# Reading substitutions at a nanobody interface with a CENP-V/GFA protein

The target was a CENP-V/GFA domain-containing protein, or possibly a single domain of it. Its binding site combined strands, loops and the C-terminal tail of the chain, with many acidic side chains around small nonpolar patches.

Target sequence: MRGSCLCEAVEYEVSRLDSPIQHCSCRTCRKAHAAAFNTAAEVLRENFRWTKGEDCLKSYESSPGKLRYFCGTCGTQLVAQREESEVVILRVATLDDDPKQEPVHQIWSSHSVPWLKYGPEITAYPEWAPEAE

Starting nanobody: QVQLVESGGALVQPGGSLRLSCAASGFTVSTAINRWYRQAPGKEREWVAGITPYSGDTSYEDSVEGRFTISRDDARNTVYLQMNSLKPEDTAVYYCAAIIRQRGGYFERYWGQGTQVTVSS

Backbone model:
């Protein structure tokens, strides 16, 4: 699967999505994307590569150690990652090819904006989805 | 402590079947990215199969698709690899791996110790 920023100065390739597609309604995601939620999936670093314009990327550290990468020319948000993490968090809406998957749940629904009505129900977690203990 | 323990590796004839198990502790398999890898002598470790958290969508490397099946038993906290129609080229040490979201939001990979699968006549 291939993806790009709006101006096509930056391009990437993803072998597969390593998690379901999900929406995040936290305040940081809403502000970073100027949207009611961010739509994302986890991709193992081994399954992701920049194919064009990596030197055009800029980043913003939205919390300690978490960088949000975007095209320095057009501002398109592409991935977020932590330096030590095995995954990148892909902004799925920047894919040019169909991932052939639907969103399966929403995280941080407790921070959703009150003015949005959304279509068919998906599982909504008040905060993060359950994790291993 | 996160632990992954593989079992079920054996010597089998070509065309045979095996089921590998990856028993997990210290995390819930349904919330992790779970994968099988293999490493043949003198070769690099290669991805074989994966199963996504929650929805359990499966994916396979081209050479094993249609012959191998990854599955997850949430009640037993165990991931399986069913291997059918085994070929000599499938001879390798098989590793399970889990990629787990840790406290602080980063993802960390954990490996099992491996189980040997040998396919020979």

All structures and binding effects here were computed, and confirming them would take experiments. Residues are numbered sequentially along each chain, not by an antibody scheme. Each mutant carried two substitutions in the nanobody and was compared with the parent, the best design up to that point.

## 1. Y54N/R101E

Nanobody Tyr54, in CDR2, lay against target His105 and Ala129 and hydrogen-bonded to the Pro130 backbone, while Arg101, in CDR3, rested on target Trp128. The mutant was expected to reduce affinity. No reliable binding pose emerged, but asparagine probably covered less surface than the ring, and glutamate brought negative charge toward an acidic site.

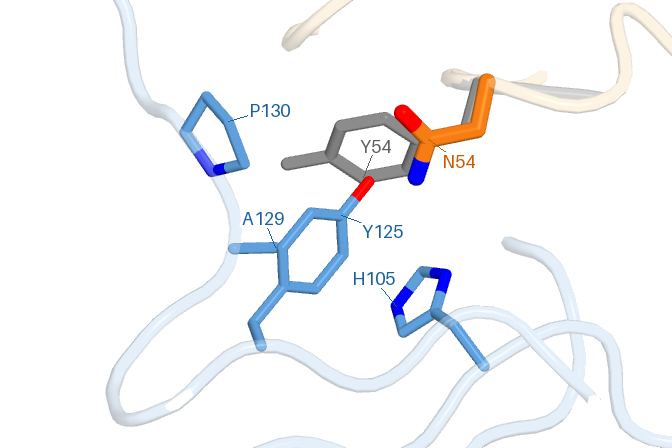
Y54N overlaid on the parent's pose, with the old side chain gray, the new one orange, and target His105, Tyr125, Ala129 and Pro130 blue. Only one of the repeated predictions is pictured each time, with dashes for its possible hydrogen bonds; some don't hold up in repeat predictions, and the text doesn't count them.

## 2. S55Y/I99D

Ser55 of CDR2 only grazed target Pro20, and Ile99 of CDR3 sat against target Leu44. Lower affinity was predicted for this pair, and the complex could not be modelled with confidence. Placing a carboxylate against leucine may have cost hydration without supplying a polar partner.

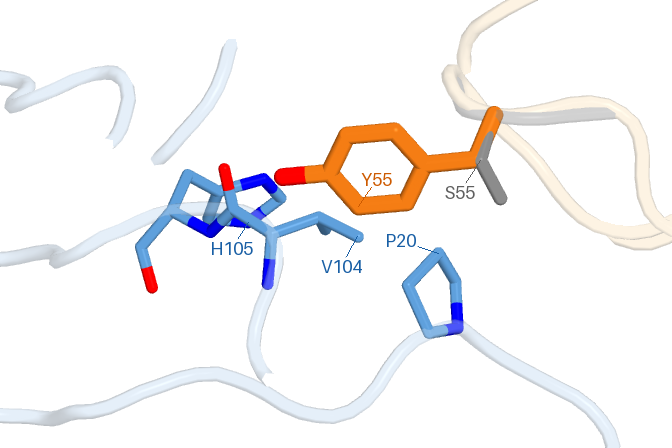
S55Y overlaid on the parent's pose, near target Pro20, Val104 and His105.

## 3. I33Y/R35S

In CDR1, Ile33 touched target Asp18. Nanobody Arg35 formed a salt bridge with that aspartate and contacted target Leu44, although it lay near the target's like-charged Arg16. The substitutions were expected to reduce affinity. The pose was uncertain, but losing the salt bridge plausibly outweighed any relief from repulsion.

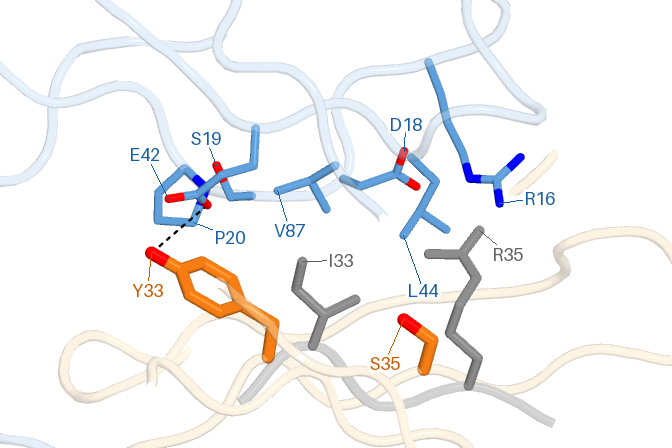
I33Y/R35S with target residues including Arg16, Asp18 and Leu44.

## 4. D57L/F107L

Asp57 of CDR2 scarcely reached target Gln101. Phe107 of CDR3 lay on target Glu42 and Val87, and its backbone hydrogen-bonded to Ser85 and Glu86. Predicted affinity fell, with no dependable pose to inspect. Leucine may have been a poor replacement for a broad, flat ring.

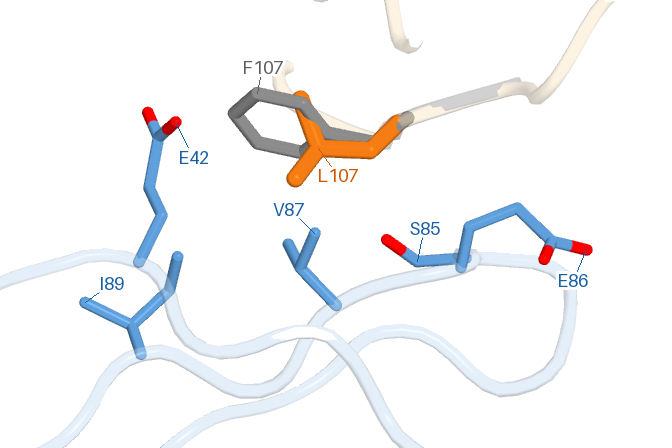
F107L overlaid on the parent's pose, beside target Glu42, Ser85, Glu86, Val87 and Ile89.

## 5. Y54R/R101P

This mutant replaced Tyr54, which met target His105, Ala129 and Pro130, and Arg101, which met target Trp128. It was expected to reduce affinity, and its placement remained unclear. Proline could have distorted CDR3, while flexible arginine might not have reproduced the fit of tyrosine.

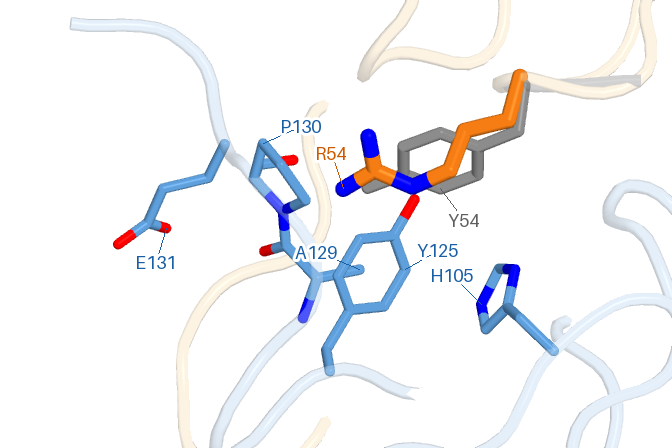
Y54R overlaid on the parent's pose, among target His105, Tyr125, Ala129, Pro130 and Glu131.

## 6. T31E/I99Y

Thr31 of CDR1 contacted Pro130 in the target's tail, and Ile99 contacted target Leu44. The calculation pointed to reduced affinity and gave no trustworthy pose. The acidic tail may have repelled glutamate, or tyrosine may have been too bulky at position 99.

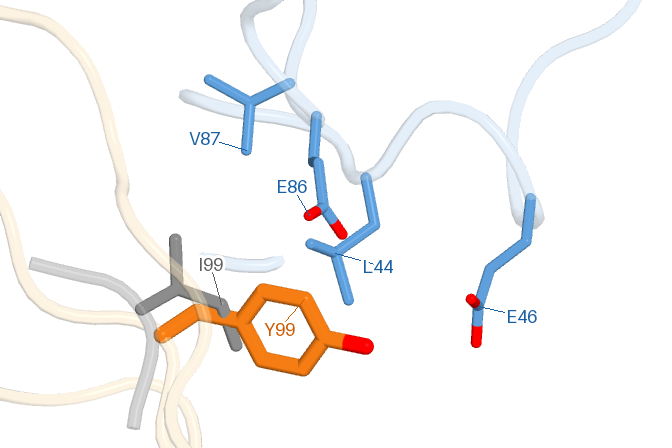
I99Y beside target Leu44, Glu46, Glu86 and Val87.

## 7. T31Y/I100Q

Thr31 rested on target Pro130, while Ile100 of CDR3 just brushed target Ala132. Together the substitutions were expected to enhance affinity, and the mutant became the parent. Neither Tyr31 nor Gln100 held a consistent contact with the target, so their contacts did not explain the gain.

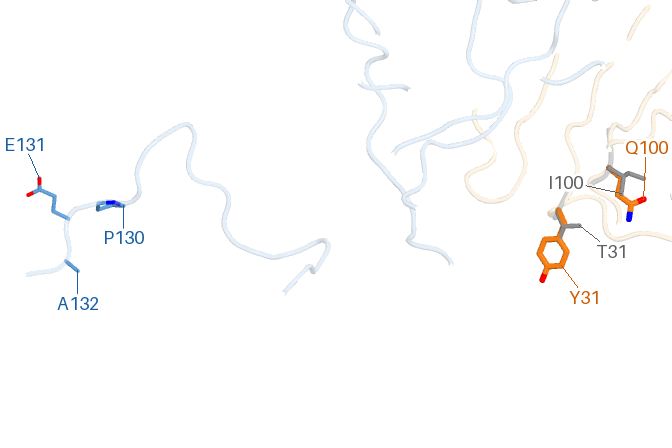
T31Y/I100Q with target Pro130, Glu131 and Ala132.

## 8. T52Y/F107Y

In the new parent, Thr52 of CDR2 touched target Asp18 and Ser19, and Phe107 lay against target Glu42, Val87 and Ile89. Tyrosines at both positions were expected to reduce affinity greatly. Without a credible pose the cause stayed open, though crowding at 52 or a poorly accommodated hydroxyl at 107 was possible.

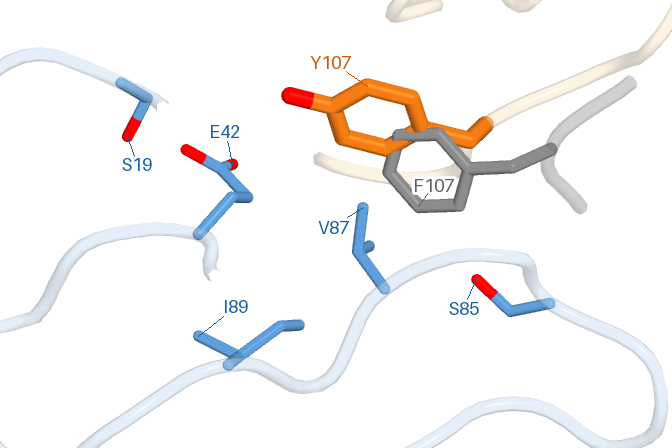
F107Y with target Ser19, Glu42, Ser85, Val87 and Ile89.

## 9. T52I/Q100I

Thr52, against target Asp18 and Ser19, became isoleucine, and Gln100, which had no lasting target contact, reverted to isoleucine. Enhanced affinity was predicted, so the parent now carried T31Y/T52I.

Ile52 kept both contacts and added target Pro20, while Ile100 only skimmed target Ala132. Isoleucine is branched like threonine but more hydrophobic, which probably suited the proline ring, although the reversion may also have mattered. Elsewhere, nanobody Thr28 and Tyr31 engaged target Ala132, while some contacts lapsed, including a salt bridge from Arg101 to target Glu42.

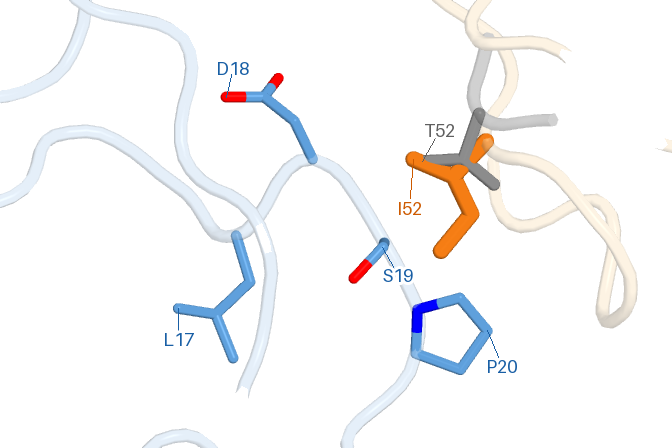
T52I beside target Leu17, Asp18, Ser19 and Pro20.

## 10. F107W/E108K

Phe107 contacted target Glu42, Glu86 and Val87, and its CDR3 neighbour Glu108 lay at the fringe of target Glu86. This pair was expected to enhance affinity and was carried forward.

Trp107 lay on Glu42 and Val87 and retained the backbone hydrogen bonds to target Ser85 and Glu86. Lys108 still hardly touched Glu86. The larger ring may have covered the patch better, and the charge reversal may have suited the acidic surroundings, but their contributions could not be separated.

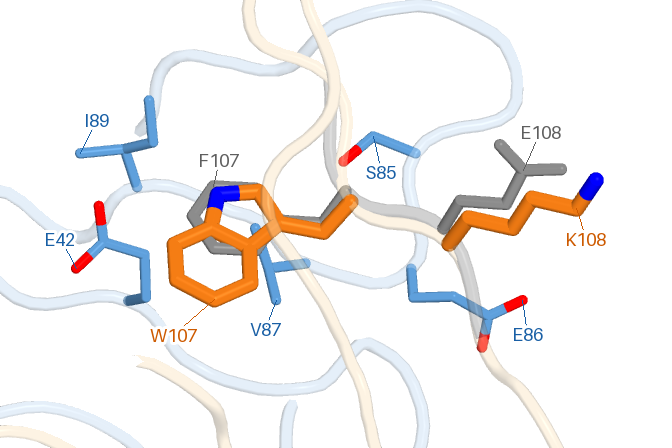
F107W/E108K with target Glu42, Ser85, Glu86, Val87 and Ile89.

## 11. S59Y/R109N

Ser59 of CDR2 made glancing contact with target Arg16, whereas Arg109 of CDR3 formed salt bridges with target Glu46 and Glu86. A large reduction in affinity was predicted. Tyr59 settled against Arg16, but Asn109 touched Glu86 without either bridge, and nanobody Thr28 and Tyr31 lost hold of target Ala132. The missing charge pairs were the likeliest cause.

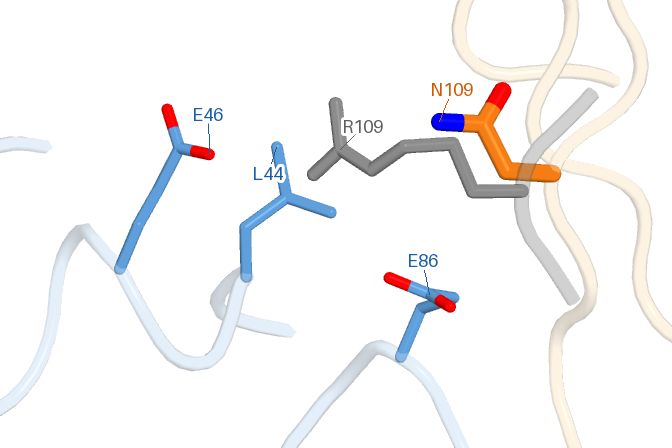
R109N near target Leu44, Glu46 and Glu86.

## 12. Y106D/R109H

Tyr106 of CDR3 leaned on target Arg82 and Ser85, and Arg109 paired with target Glu46 and Glu86. Replacing both was expected to reduce affinity sharply, and no pose was well supported. Histidine, shorter and mostly neutral, probably could not sustain the bridges, while aspartate traded an aromatic surface for more negative charge.

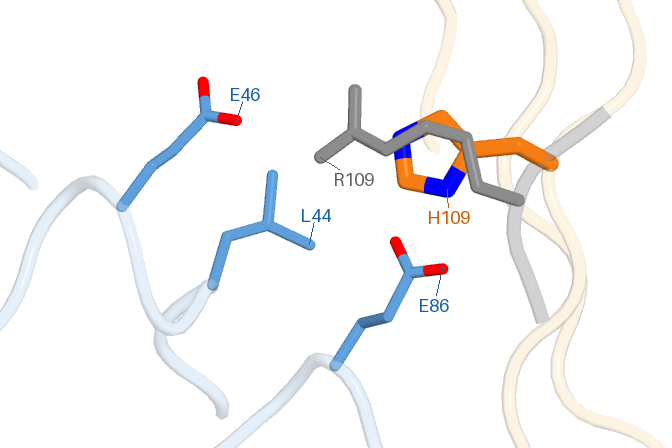
R109H near target Leu44, Glu46 and Glu86.

## 13. Y31R/I52M

Tyr31 now lay along target Pro130, Glu131 and Ala132, and Ile52 covered target Asp18, Ser19 and Pro20. Computed affinity dropped steeply.

Arg31 still touched the tail and hydrogen-bonded to the Glu131 backbone, and Met52 additionally reached target Leu17, although nanobody Tyr54 lost target Ala129. These contacts did not account for so large a drop. One possibility was the cost of ordering two flexible side chains.

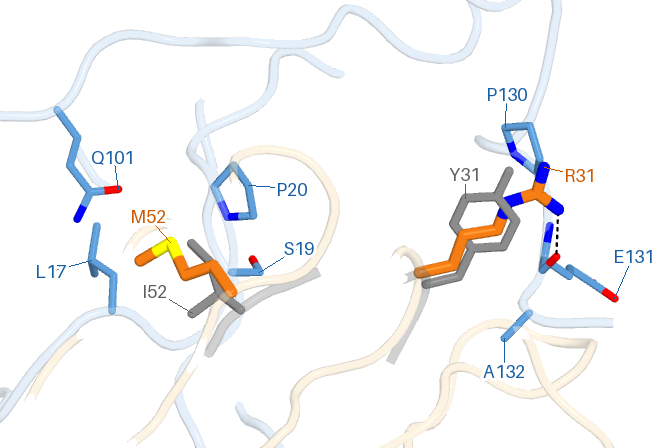
Y31R/I52M with target residues including Leu17, Pro20, Pro130, Glu131 and Ala132.

## 14. S55F/I99W

Ser55 was barely within reach of target Pro20, while Ile99 fitted against target Leu44 and Glu86. The two aromatic substitutions were expected to reduce affinity substantially. No convincing pose was found, but together with mutants 2 and 6, the result suggested little room for a ring at one or both positions.

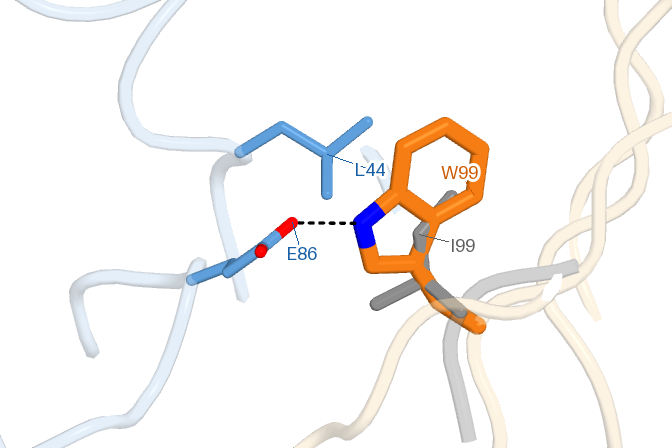
I99W beside target Leu44 and Glu86.

## 15. Y54G/W107S

Tyr54 contacted target Pro20, His105, Ala129 and the Pro130 backbone, and Trp107 covered target Glu42 and Val87. Affinity was predicted to fall far below the parent's.

Gly54 made no stable contact. Ser107 kept the backbone hydrogen bonds and Val87 but lost Glu42, which paired with nanobody Arg101. Nanobody Thr28 also released target Ala132. Removing both rings probably sacrificed too much packing.

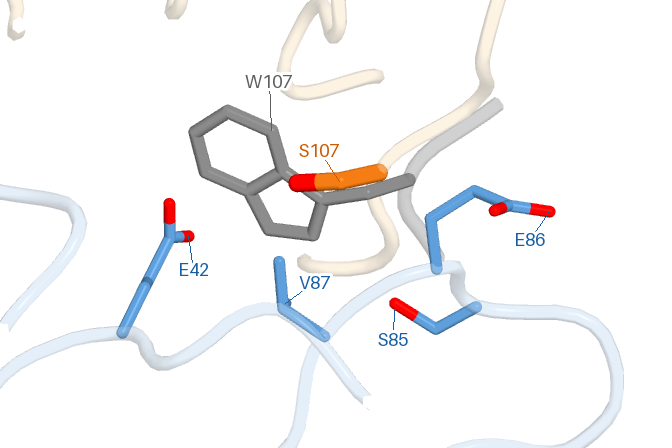
W107S with target Glu42, Ser85, Glu86 and Val87.

## 16. Y54L/W107S

Here leucine replaced Tyr54 beside target Pro20, His105 and the tail, and serine again replaced Trp107 over target Glu42 and Val87. The mutant was expected to reduce affinity, though less severely than the previous one.

Leu54 lightly touched Pro20 and His105, Ser107 behaved as before, and nanobody Ile99 lost target Glu86. Because mutants 15 and 16 differed only at position 54, leucine appeared to recover some of the packing that glycine lacked.

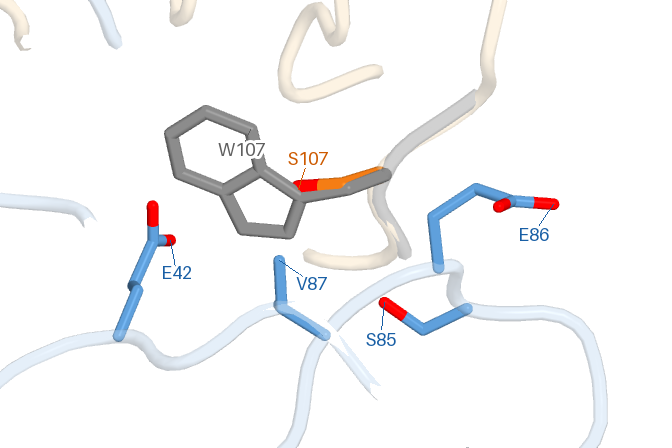
W107S in this mutant, beside target Glu42, Ser85, Glu86 and Val87.

## 17. T28M/G104E

Thr28 of CDR1 hydrogen-bonded to target Ala132 through both backbone and side chain, and the backbone of Gly104 in CDR3 bonded to target Arg82. Affinity was expected to remain about the same, so the parent was kept.

Glu104 gained salt bridges with target Lys66 and Arg82 and touched Trp128. However, Met28 lacked the side-chain hydrogen bond, nanobody Tyr106 left Arg82, and nanobody Arg103 came near that like charge. Gains and losses may have cancelled.

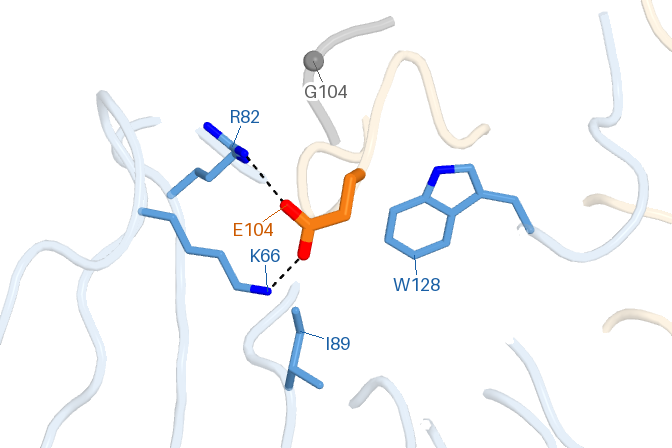
G104E with the parent overlaid on the mutant's pose, near target Lys66, Arg82, Ile89 and Trp128.

## 18. Y31K/W107F

Tyr31 spanned target Pro130 to Ala132, and Trp107 rested on target Glu42 and Val87. These substitutions were expected to reduce affinity markedly. Lys31 reached only Pro130, and nanobody Thr28 and Tyr54 also lost packing against the tail, whereas Phe107 kept the same partners as tryptophan. A looser hold on the tail seemed a likely cause, though the smaller ring could have contributed.

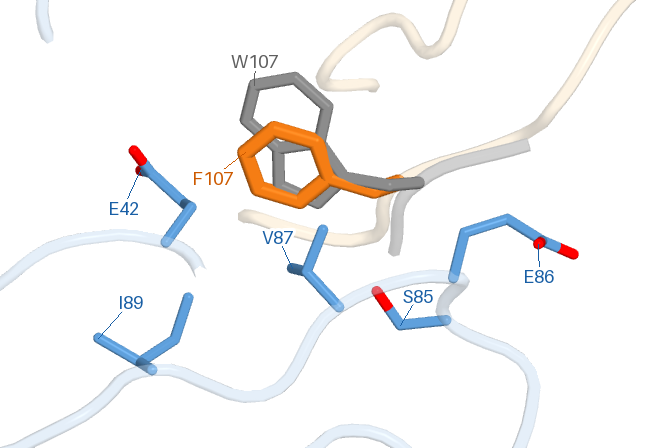
W107F with target Glu42, Ser85, Glu86, Val87 and Ile89.

## The resulting design

The best design was mutant 10, which differed from the start by T31Y/T52I/F107W/E108K. It was expected to enhance affinity greatly over the starting nanobody, and its interface was modelled with moderate confidence.

Final nanobody: QVQLVESGGALVQPGGSLRLSCAASGFTVSYAINRWYRQAPGKEREWVAGIIPYSGDTSYEDSVEGRFTISRDDARNTVYLQMNSLKPEDTAVYYCAAIIRQRGGYWKRYWGQGTQVTVSS

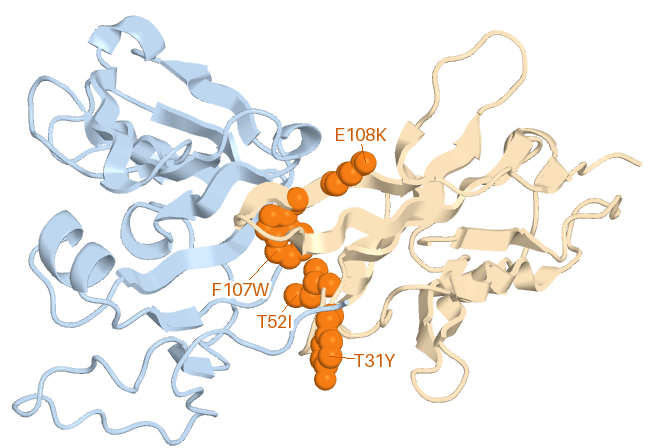
The whole final complex, with the target pale blue, the nanobody pale orange and the T31Y/T52I/F107W/E108K side chains as orange spheres.

## What this target wants from a binder

The predictions favored aromatic side chains at three nanobody positions: Tyr31 along the target's tail, Tyr54 between that tail and target Pro20 and His105, and Trp107 over target Glu42 and Val87. Compact, branched hydrophobic residues were preferred at 52, against target Pro20, and at 99, against target Leu44. Backbone hydrogen bonds from nanobody positions 28, 104 and 107 accompanied this packing.

They also favored positive charge facing the target's acids, with Arg35 bridging to target Asp18 and Glu46, Arg101 to target Glu131, and Arg109 to target Glu46 and Glu86, perhaps assisted by nanobody Lys108.

Predicted affinity fell in mutants that removed those arginines, shrank or removed the rings at 54, 106 or 107, put rings at 52, 55 or 99, or placed a charge at 31. Because substitutions came in pairs, most of these preferences remained inferences. Extra contacts alone were a poor guide, and the predictions favored modest improvements in fit that preserved the aromatic contacts and the Arg35 and Arg109 salt bridges.